Researcher: This site on the DUF2019 domain-containing protein from Aurantimonas sp. CSK15Z-1 mixes greasy side chains with glutamates and arginines, so a binder has to cover nonpolar surface without stranding charges away from water. Our candidate is a 64-residue minibinder.

The target is: MTTQPLISLTLQELVAEFVEVSLQQERAERLLEQSKINRAVRRRFEIRDELKCRDGDQRRMLRDLYDHPSSQVQLNAASSTLFHFPEEARQKIEYLSRWEVGLVALEARTLLSALDKRGWVPT

The starting binder is: MSKLKQFLFQFGYRIFGNEDLAQDFVDAFDDDDDDDDDDSYEKFQKAAREANFSFSKELKKKKQ

Predicted structure:
């Protein structure tokens, strides 16, 4: 529901929007609606980038989402905070890769492969 | 352009959020210099099957 520019949102509003677009991604993935997936994903990275630009790099606030009921929210939060919490975020991603099903599990496994075999470094 | 490559690009972007990184992900499946314990395409297909995801169904849903 947020059409406001991201720069005008508070940190708490940005975190709430991160959750909302992650849930939109989850719903679109269940229905295999690729254009809706792409739109939610693009918005999520815009939010992540806005948090990164806030003083002190506020992506760390997403750690509070590691226990969110949605596996997609958990994965998106962990992947966005690997720089800040490399051990805890990785443990969450490994859990999702092992115990979840569907696209969340595939995304988690792909992320781990990038970290371990393709030299990708979170920044 | 291959529909599999289109899916792989969109999937990589979903994870990395950068078109260059998504393209690097796609290019890894075209690169046949993999070691025997790093067959990334077969590992990806195995993970997709374990996740109950079908490339054929995804390609059919993208028909427009």
């Amino acid at each position: 529901m947020t059409t406001q520019p991201l720069i005008s949102l508070t940190l708490q509003e940005l975190v709430a929007e991160f959750v909302e677009v992650s849930l939109q991604q989850e719903r679109a993935e269940r229905l295999l609606e690729q254009s809706k997936i792409n739109r939610a994903v693009r918005r999520r990275f815009e939010i992540r980038d806005e948090l990164k630009c806030r003083d002190g790099d506020q992506r760390r606030m997403l750690r509070d989402l590691y226990d969110h009921p949605s596996s997609q929210v958990q994965l998106n939060a962990a992947s966005s905070t690997l720089f800040h919490f490399p051990e805890e975020a990785r443990q969450k991603i490994e859990y999702l890769s092992r115990w979840e099903v569907g696209l969340v599990a595939l995304e988690a496994r792909t992320l781990l492969s990038a970290l371990d075999k393709r030299g990708w470094v979170p920044t | 352009m291959s529909k599999l490559k289109q899916f792989l690009f969109q999937f990589g972007y979903r994870i990395f959020g950068n078109e260059d990184l998504a393209q690097d992900f796609v290019d890894a499946f075209d690169d046949d210099d993999d070691d025997d314990d790093d067959d990334s395409y077969e590992k990806f297909q195995k993970a997709a099957r374990e996740a109950n995801f079908s490339f054929s169904k995804e390609l059919k849903k993208k028909k427009q």

Modeller: All the structures and outcomes discussed here are predicted, and none is measured. Each round makes substitutions in the parent sequence, meaning the best binder so far.

Researcher: How does F11R compare with the starting binder in affinity?

Modeller: It is predicted to fall far short. F11, in the binder's first helix, rests against target L106, E107 and T110. With arginine there, no reliable binding arrangement emerges, which suggests that a possible charge pair with E107 cannot replace the ring's packing.

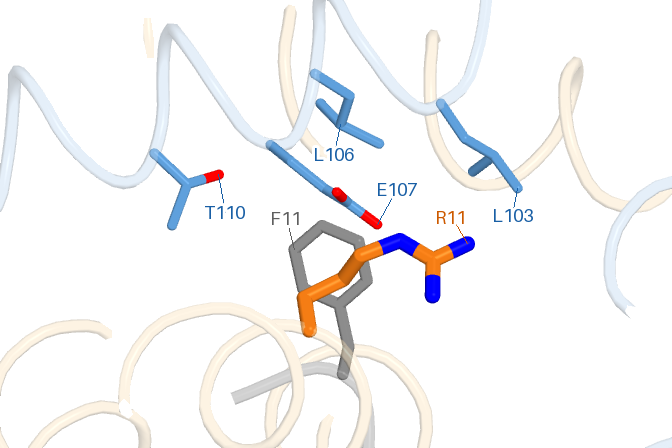
F11R beside target L103, L106, E107 and T110, with the old side chain gray, the new one orange and target residues blue. Each close-up shows one of several predicted models, with close polar atoms joined by dashes; the description keeps to bonds found in a majority of the models.

Researcher: True or false: R14Q binds less tightly than the parent sequence.

Modeller: True, far less tightly in the prediction. R14, also in the first helix, forms salt bridges with target E29 and E107, lies against I37 and V41, and makes a backbone hydrogen bond to R44. Glutamine is shorter and neutral, which probably explains why the binder's placement becomes uncertain.

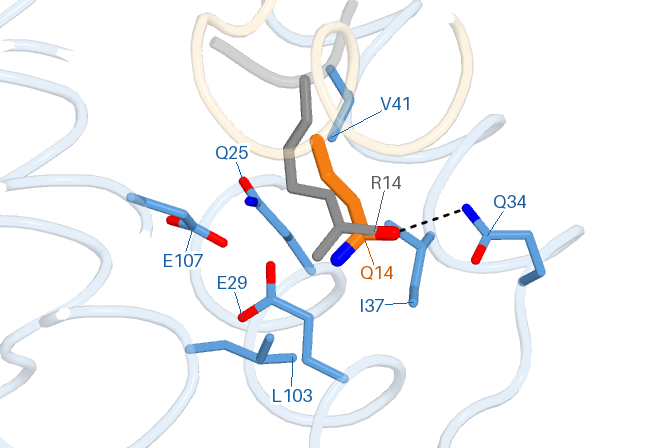
R14Q among target residues including E29, I37, V41 and E107.

Researcher: Would F16A make a stronger or weaker binder?

Modeller: Weaker, as modelled. F16 reaches from the first helix to target A114 and W120. Alanine likely leaves that nonpolar patch uncovered, and the variant cannot be placed with confidence.

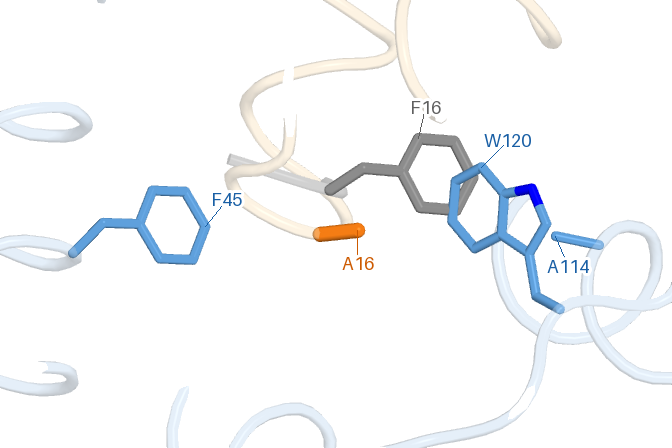
F16A near target F45, A114 and W120.

Researcher: How does Q10D+N52A compare with the parent sequence?

Modeller: Its predicted affinity is far higher, and it becomes the parent sequence. In the first helix, Q10 touches target Q34; D10 keeps that contact and adds a hydrogen bond to N38, whose amide suits a carboxylate. Binder position 52, in the third helix, has no lasting contact before or after. The binder also shifts, bringing Y13 onto target F45 and taking F44 and A48 off target L106. The new bond may help, but neither substitution is tested alone.

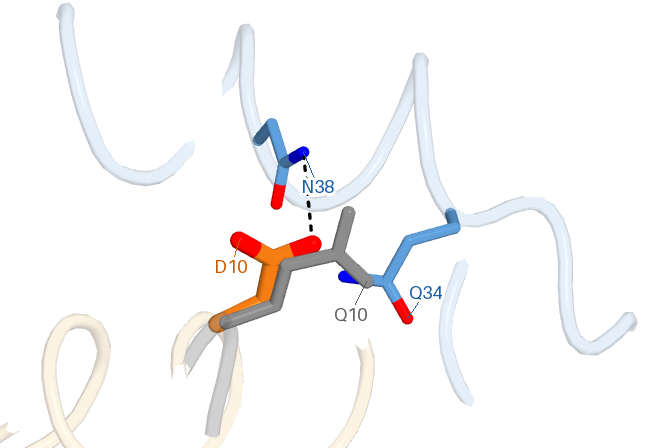
Q10D with target Q34 and N38.

Researcher: True or false: F11L+R14A weakens binding.

Modeller: True, and the computed loss is large. Leucine replaces the ring lying on target L106, E107 and T110, while alanine cannot bridge E29 and E107. No dependable complex emerges, and the blame cannot be divided between them.

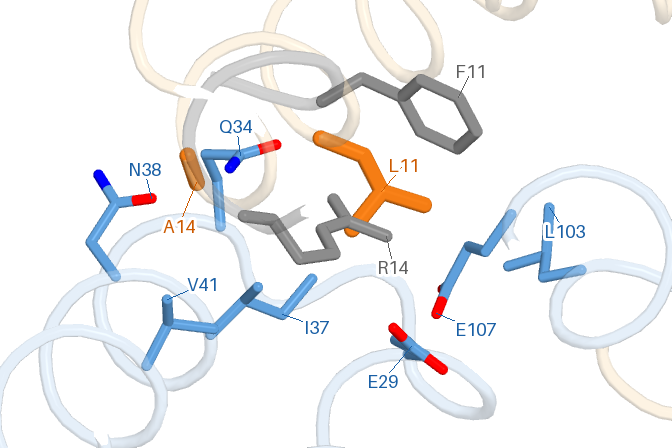
F11L+R14A among target residues including E29, V41, L103 and E107.

Researcher: With A47M, would you call the binder stronger or weaker?

Modeller: Stronger, by prediction, so M47 is carried forward. A47, in the third helix, touches target T110, whereas methionine reaches R109 too. Its flexible nonpolar chain may suit the hydrocarbon stretch of that arginine. This apparently outweighs losses elsewhere, including the salt bridge from binder E50 to target R109.

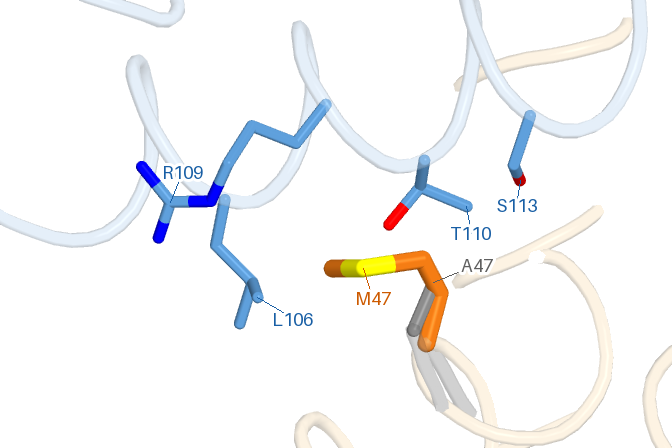
A47M beside target L106, R109, T110 and S113.

Researcher: Where does I15T+A28L+D37P stand against the new parent sequence?

Modeller: Far below it in predicted affinity. In the first helix, T15 keeps the contacts of I15 with target E107, T110 and L111. Binder positions 28, in the second helix, and 37, in a loop, have no stable target contact either way. The contacts do not explain this loss.

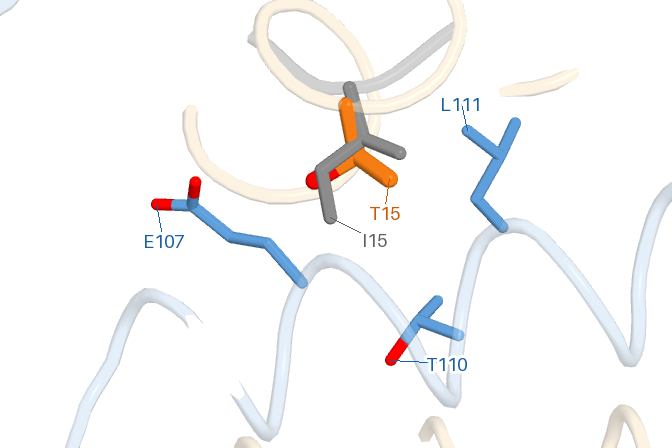
I15T against target E107, T110 and L111.

Researcher: True or false: L21D+A28L binds less tightly.

Modeller: True, by a wide predicted margin. L21, in the second helix, lies against target W120, and aspartate trades that packing for a hydrogen bond. L28 now meets target R118, and the binder shifts, drawing its F44 off target S113 and A114. Losing nonpolar cover on the tryptophan is a plausible cost, though A28L may contribute.

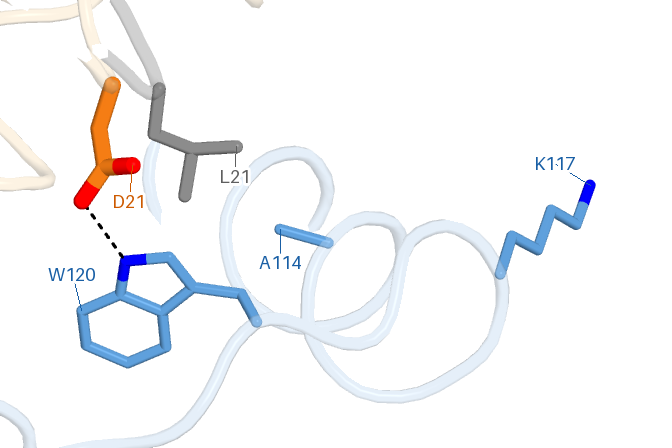
L21D near target A114, K117 and W120.

Researcher: Is the binder stronger or weaker with A51S?

Modeller: Much weaker, as computed. A51, in the third helix, only grazes target L106, and serine merely brushes G102, L103 and L106. Yet the binder moves, and its F44 leaves target S113, A114 and K117 for L106. Perhaps a hydroxyl is poorly accommodated beside those leucines, changing how the helix sits.

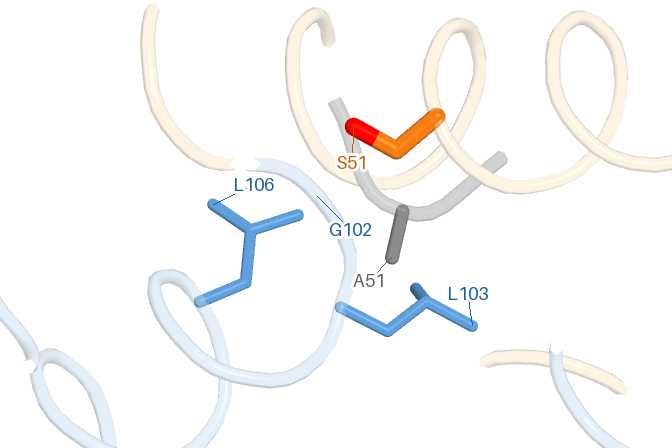
A51S near target G102, L103 and L106, with the old binder laid onto the new pose.

Researcher: How does F44I compare in affinity?

Modeller: It is predicted to fall far short of the parent sequence. F44, in the third helix, covers target S113, A114 and K117. Isoleucine keeps the first two and exchanges K117 for W120, while binder F16 loses target T110. Despite some contacts gained elsewhere, a flat ring seems to fit this surface better than a branched chain.

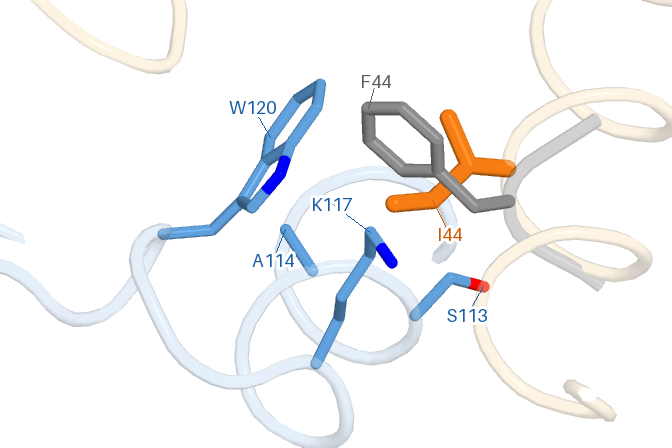
F44I beside target S113, A114, K117 and W120.

Researcher: True or false: D38W loosens binding.

Modeller: True, modelled binding is far weaker. D38, in a binder loop, just skims target R118. Tryptophan instead settles on target L106 in a shifted complex, where binder F44 loses target S113 and A114. The bulky ring may gain its contact at the expense of the existing fit.

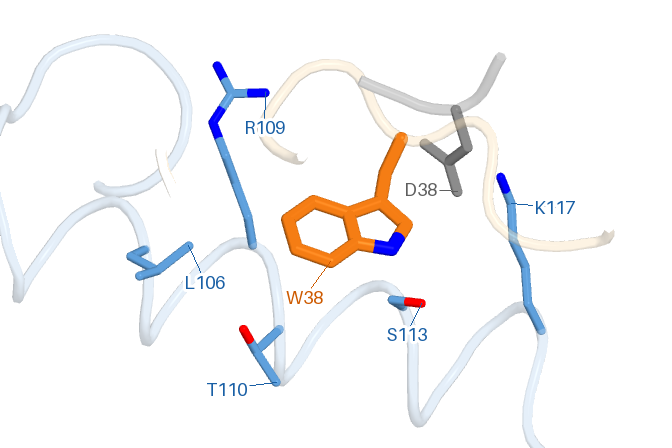
D38W with target L106, R109, T110, S113 and K117, the old binder laid onto the new pose.

Researcher: Would F7L+I15T+S54E give a stronger or weaker binder?

Modeller: Stronger, in the prediction, and all three enter the parent sequence. In the first helix, L7 nestles against target Q34, which F7 hardly reaches. T15 retains target E107, T110 and L111, and binder R14 gains target I37. In the third helix, S54 brushes target L103 and L106, and E54 only L106. No single substitution can be credited, but threonine at 15 is evidently tolerated here, so the earlier loss with it may come from A28L or D37P.

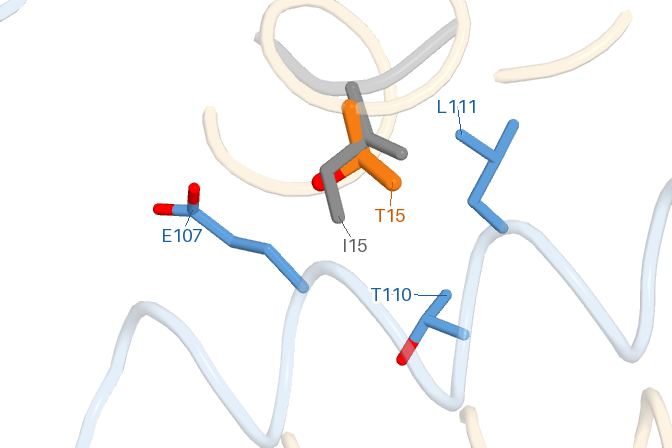
I15T with target E107, T110 and L111.

Researcher: How does A51S+E58R measure up to that parent sequence?

Modeller: Its expected affinity is far lower. Binder E58, in the third helix, leans on target L32, while neither R58 nor S51 holds a steady contact. The binder shifts, its F44 losing target A114 and K117 and its M47 losing target R109. This resembles A51S alone, so the effect of E58R is unclear.

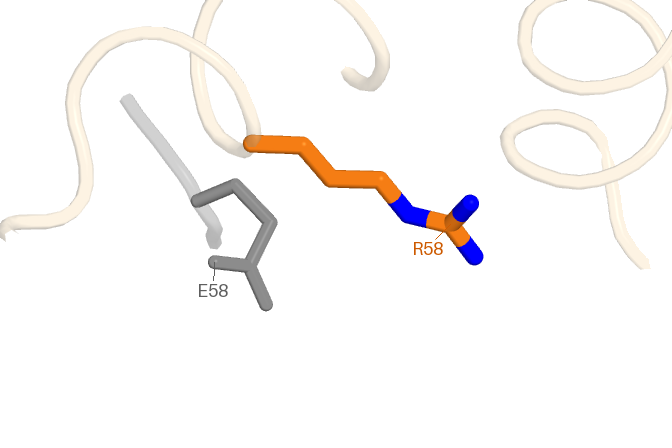
E58R with the old binder laid onto the new pose and no target residue close enough to draw.

Researcher: True or false: L21D+A51S binds less tightly than the parent sequence.

Modeller: True, much less tightly by prediction. Polar groups replace the nonpolar side chains facing target W120 and L106. Both could hurt, but the modelled complex is too uncertain to show new contacts.

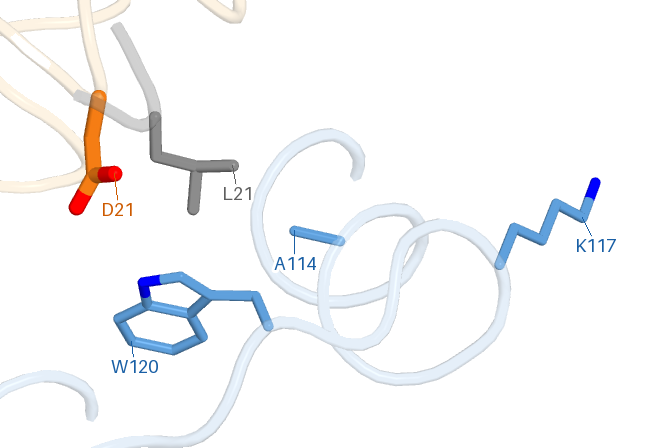
L21D beside target A114, K117 and W120.

Researcher: Stronger or weaker with D30M+A51S?

Modeller: Far weaker, as modelled, with no trustworthy placement. D30, in the second helix, has no regular target contact to lose, so the serine near target L106 is the likelier cause.

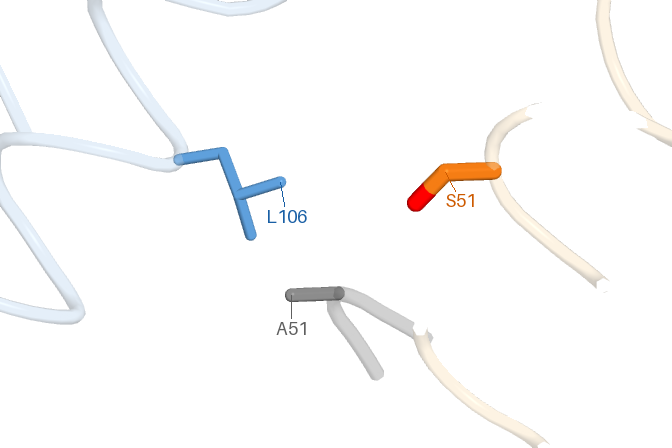
A51S near target L106, with the variant laid onto the earlier design's pose.

Researcher: How does A28L+A51S compare with the parent sequence?

Modeller: It falls far short in computed affinity. Binder A28 makes no consistent contact and A51 only grazes target L106, yet the variant finds no convincing position. Given the effect of serine alone, this says little about leucine.

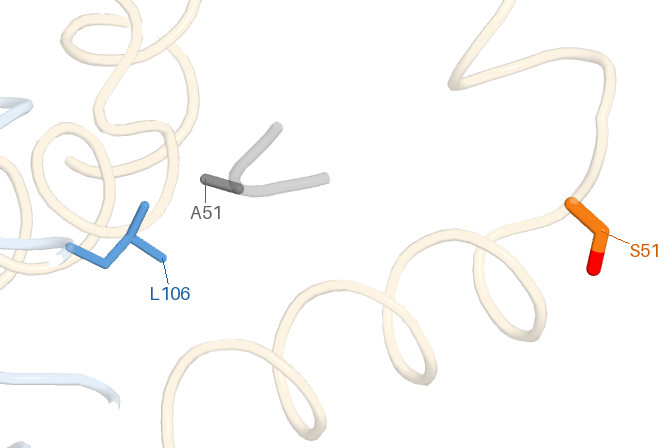
A51S beside target L106, with the variant overlaid on the earlier design's pose.

Researcher: True or false: A28L+A51S+K62L weakens binding.

Modeller: True, the predicted drop is large. K62, in a binder loop, has no stable contact in the parent sequence, and adding leucine there leaves the complex unresolved. A51S may again be enough to explain the loss.

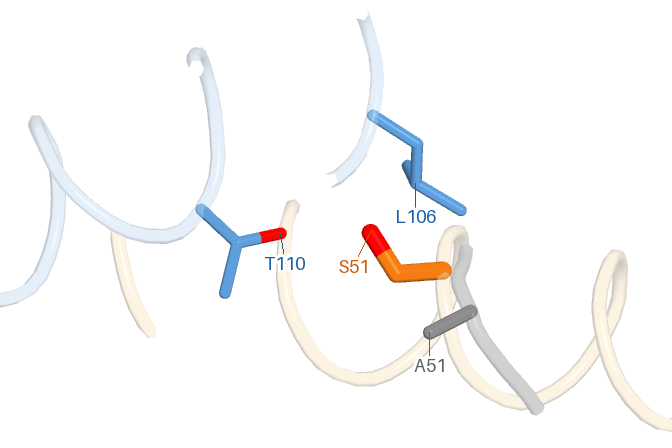
A51S near target L106 and T110, with the variant laid onto the earlier design's pose.

Researcher: Which design is best overall?

Modeller: The one carrying F7L+Q10D+I15T+A47M+N52A+S54E. It is predicted to bind far better than the start, and its interface is modelled with confidence.

Its sequence is: MSKLKQLLFDFGYRTFGNEDLAQDFVDAFDDDDDDDDDDSYEKFQKMAREAAFEFSKELKKKKQ

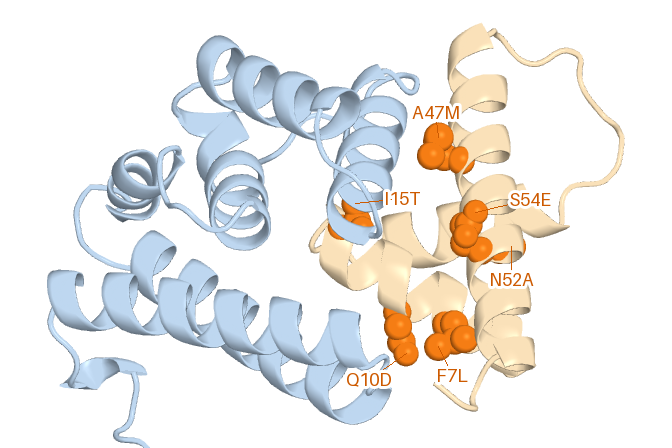
The whole final complex, with the target pale blue, the binder pale orange and side chains that differ from the start as orange spheres.

Researcher: What does this target want from a binder?

Modeller: The predictions favor an arginine at binder position 14, pairing with target E29 and E107, and aromatic rings along the target helix running through T110. In the best design, binder F11 covers target L106, E107 and T110; F16 covers T110, L111 and A114; and F44 covers S113, A114 and K117. They also favor methionine over alanine at 47, reaching target R109, and alanine over serine at 51, beside target L106.

The support is less direct for binder D10 bonding to target N38, L7 against Q34 and L21 against W120, because those positions change only alongside others. Position 15 keeps its contacts with either isoleucine or threonine.

The predictions argue against removing the charge at 14, replacing those rings, putting tryptophan at loop position 38, or adding a hydroxyl at 51, where even a light contact appears to influence how the whole binder sits.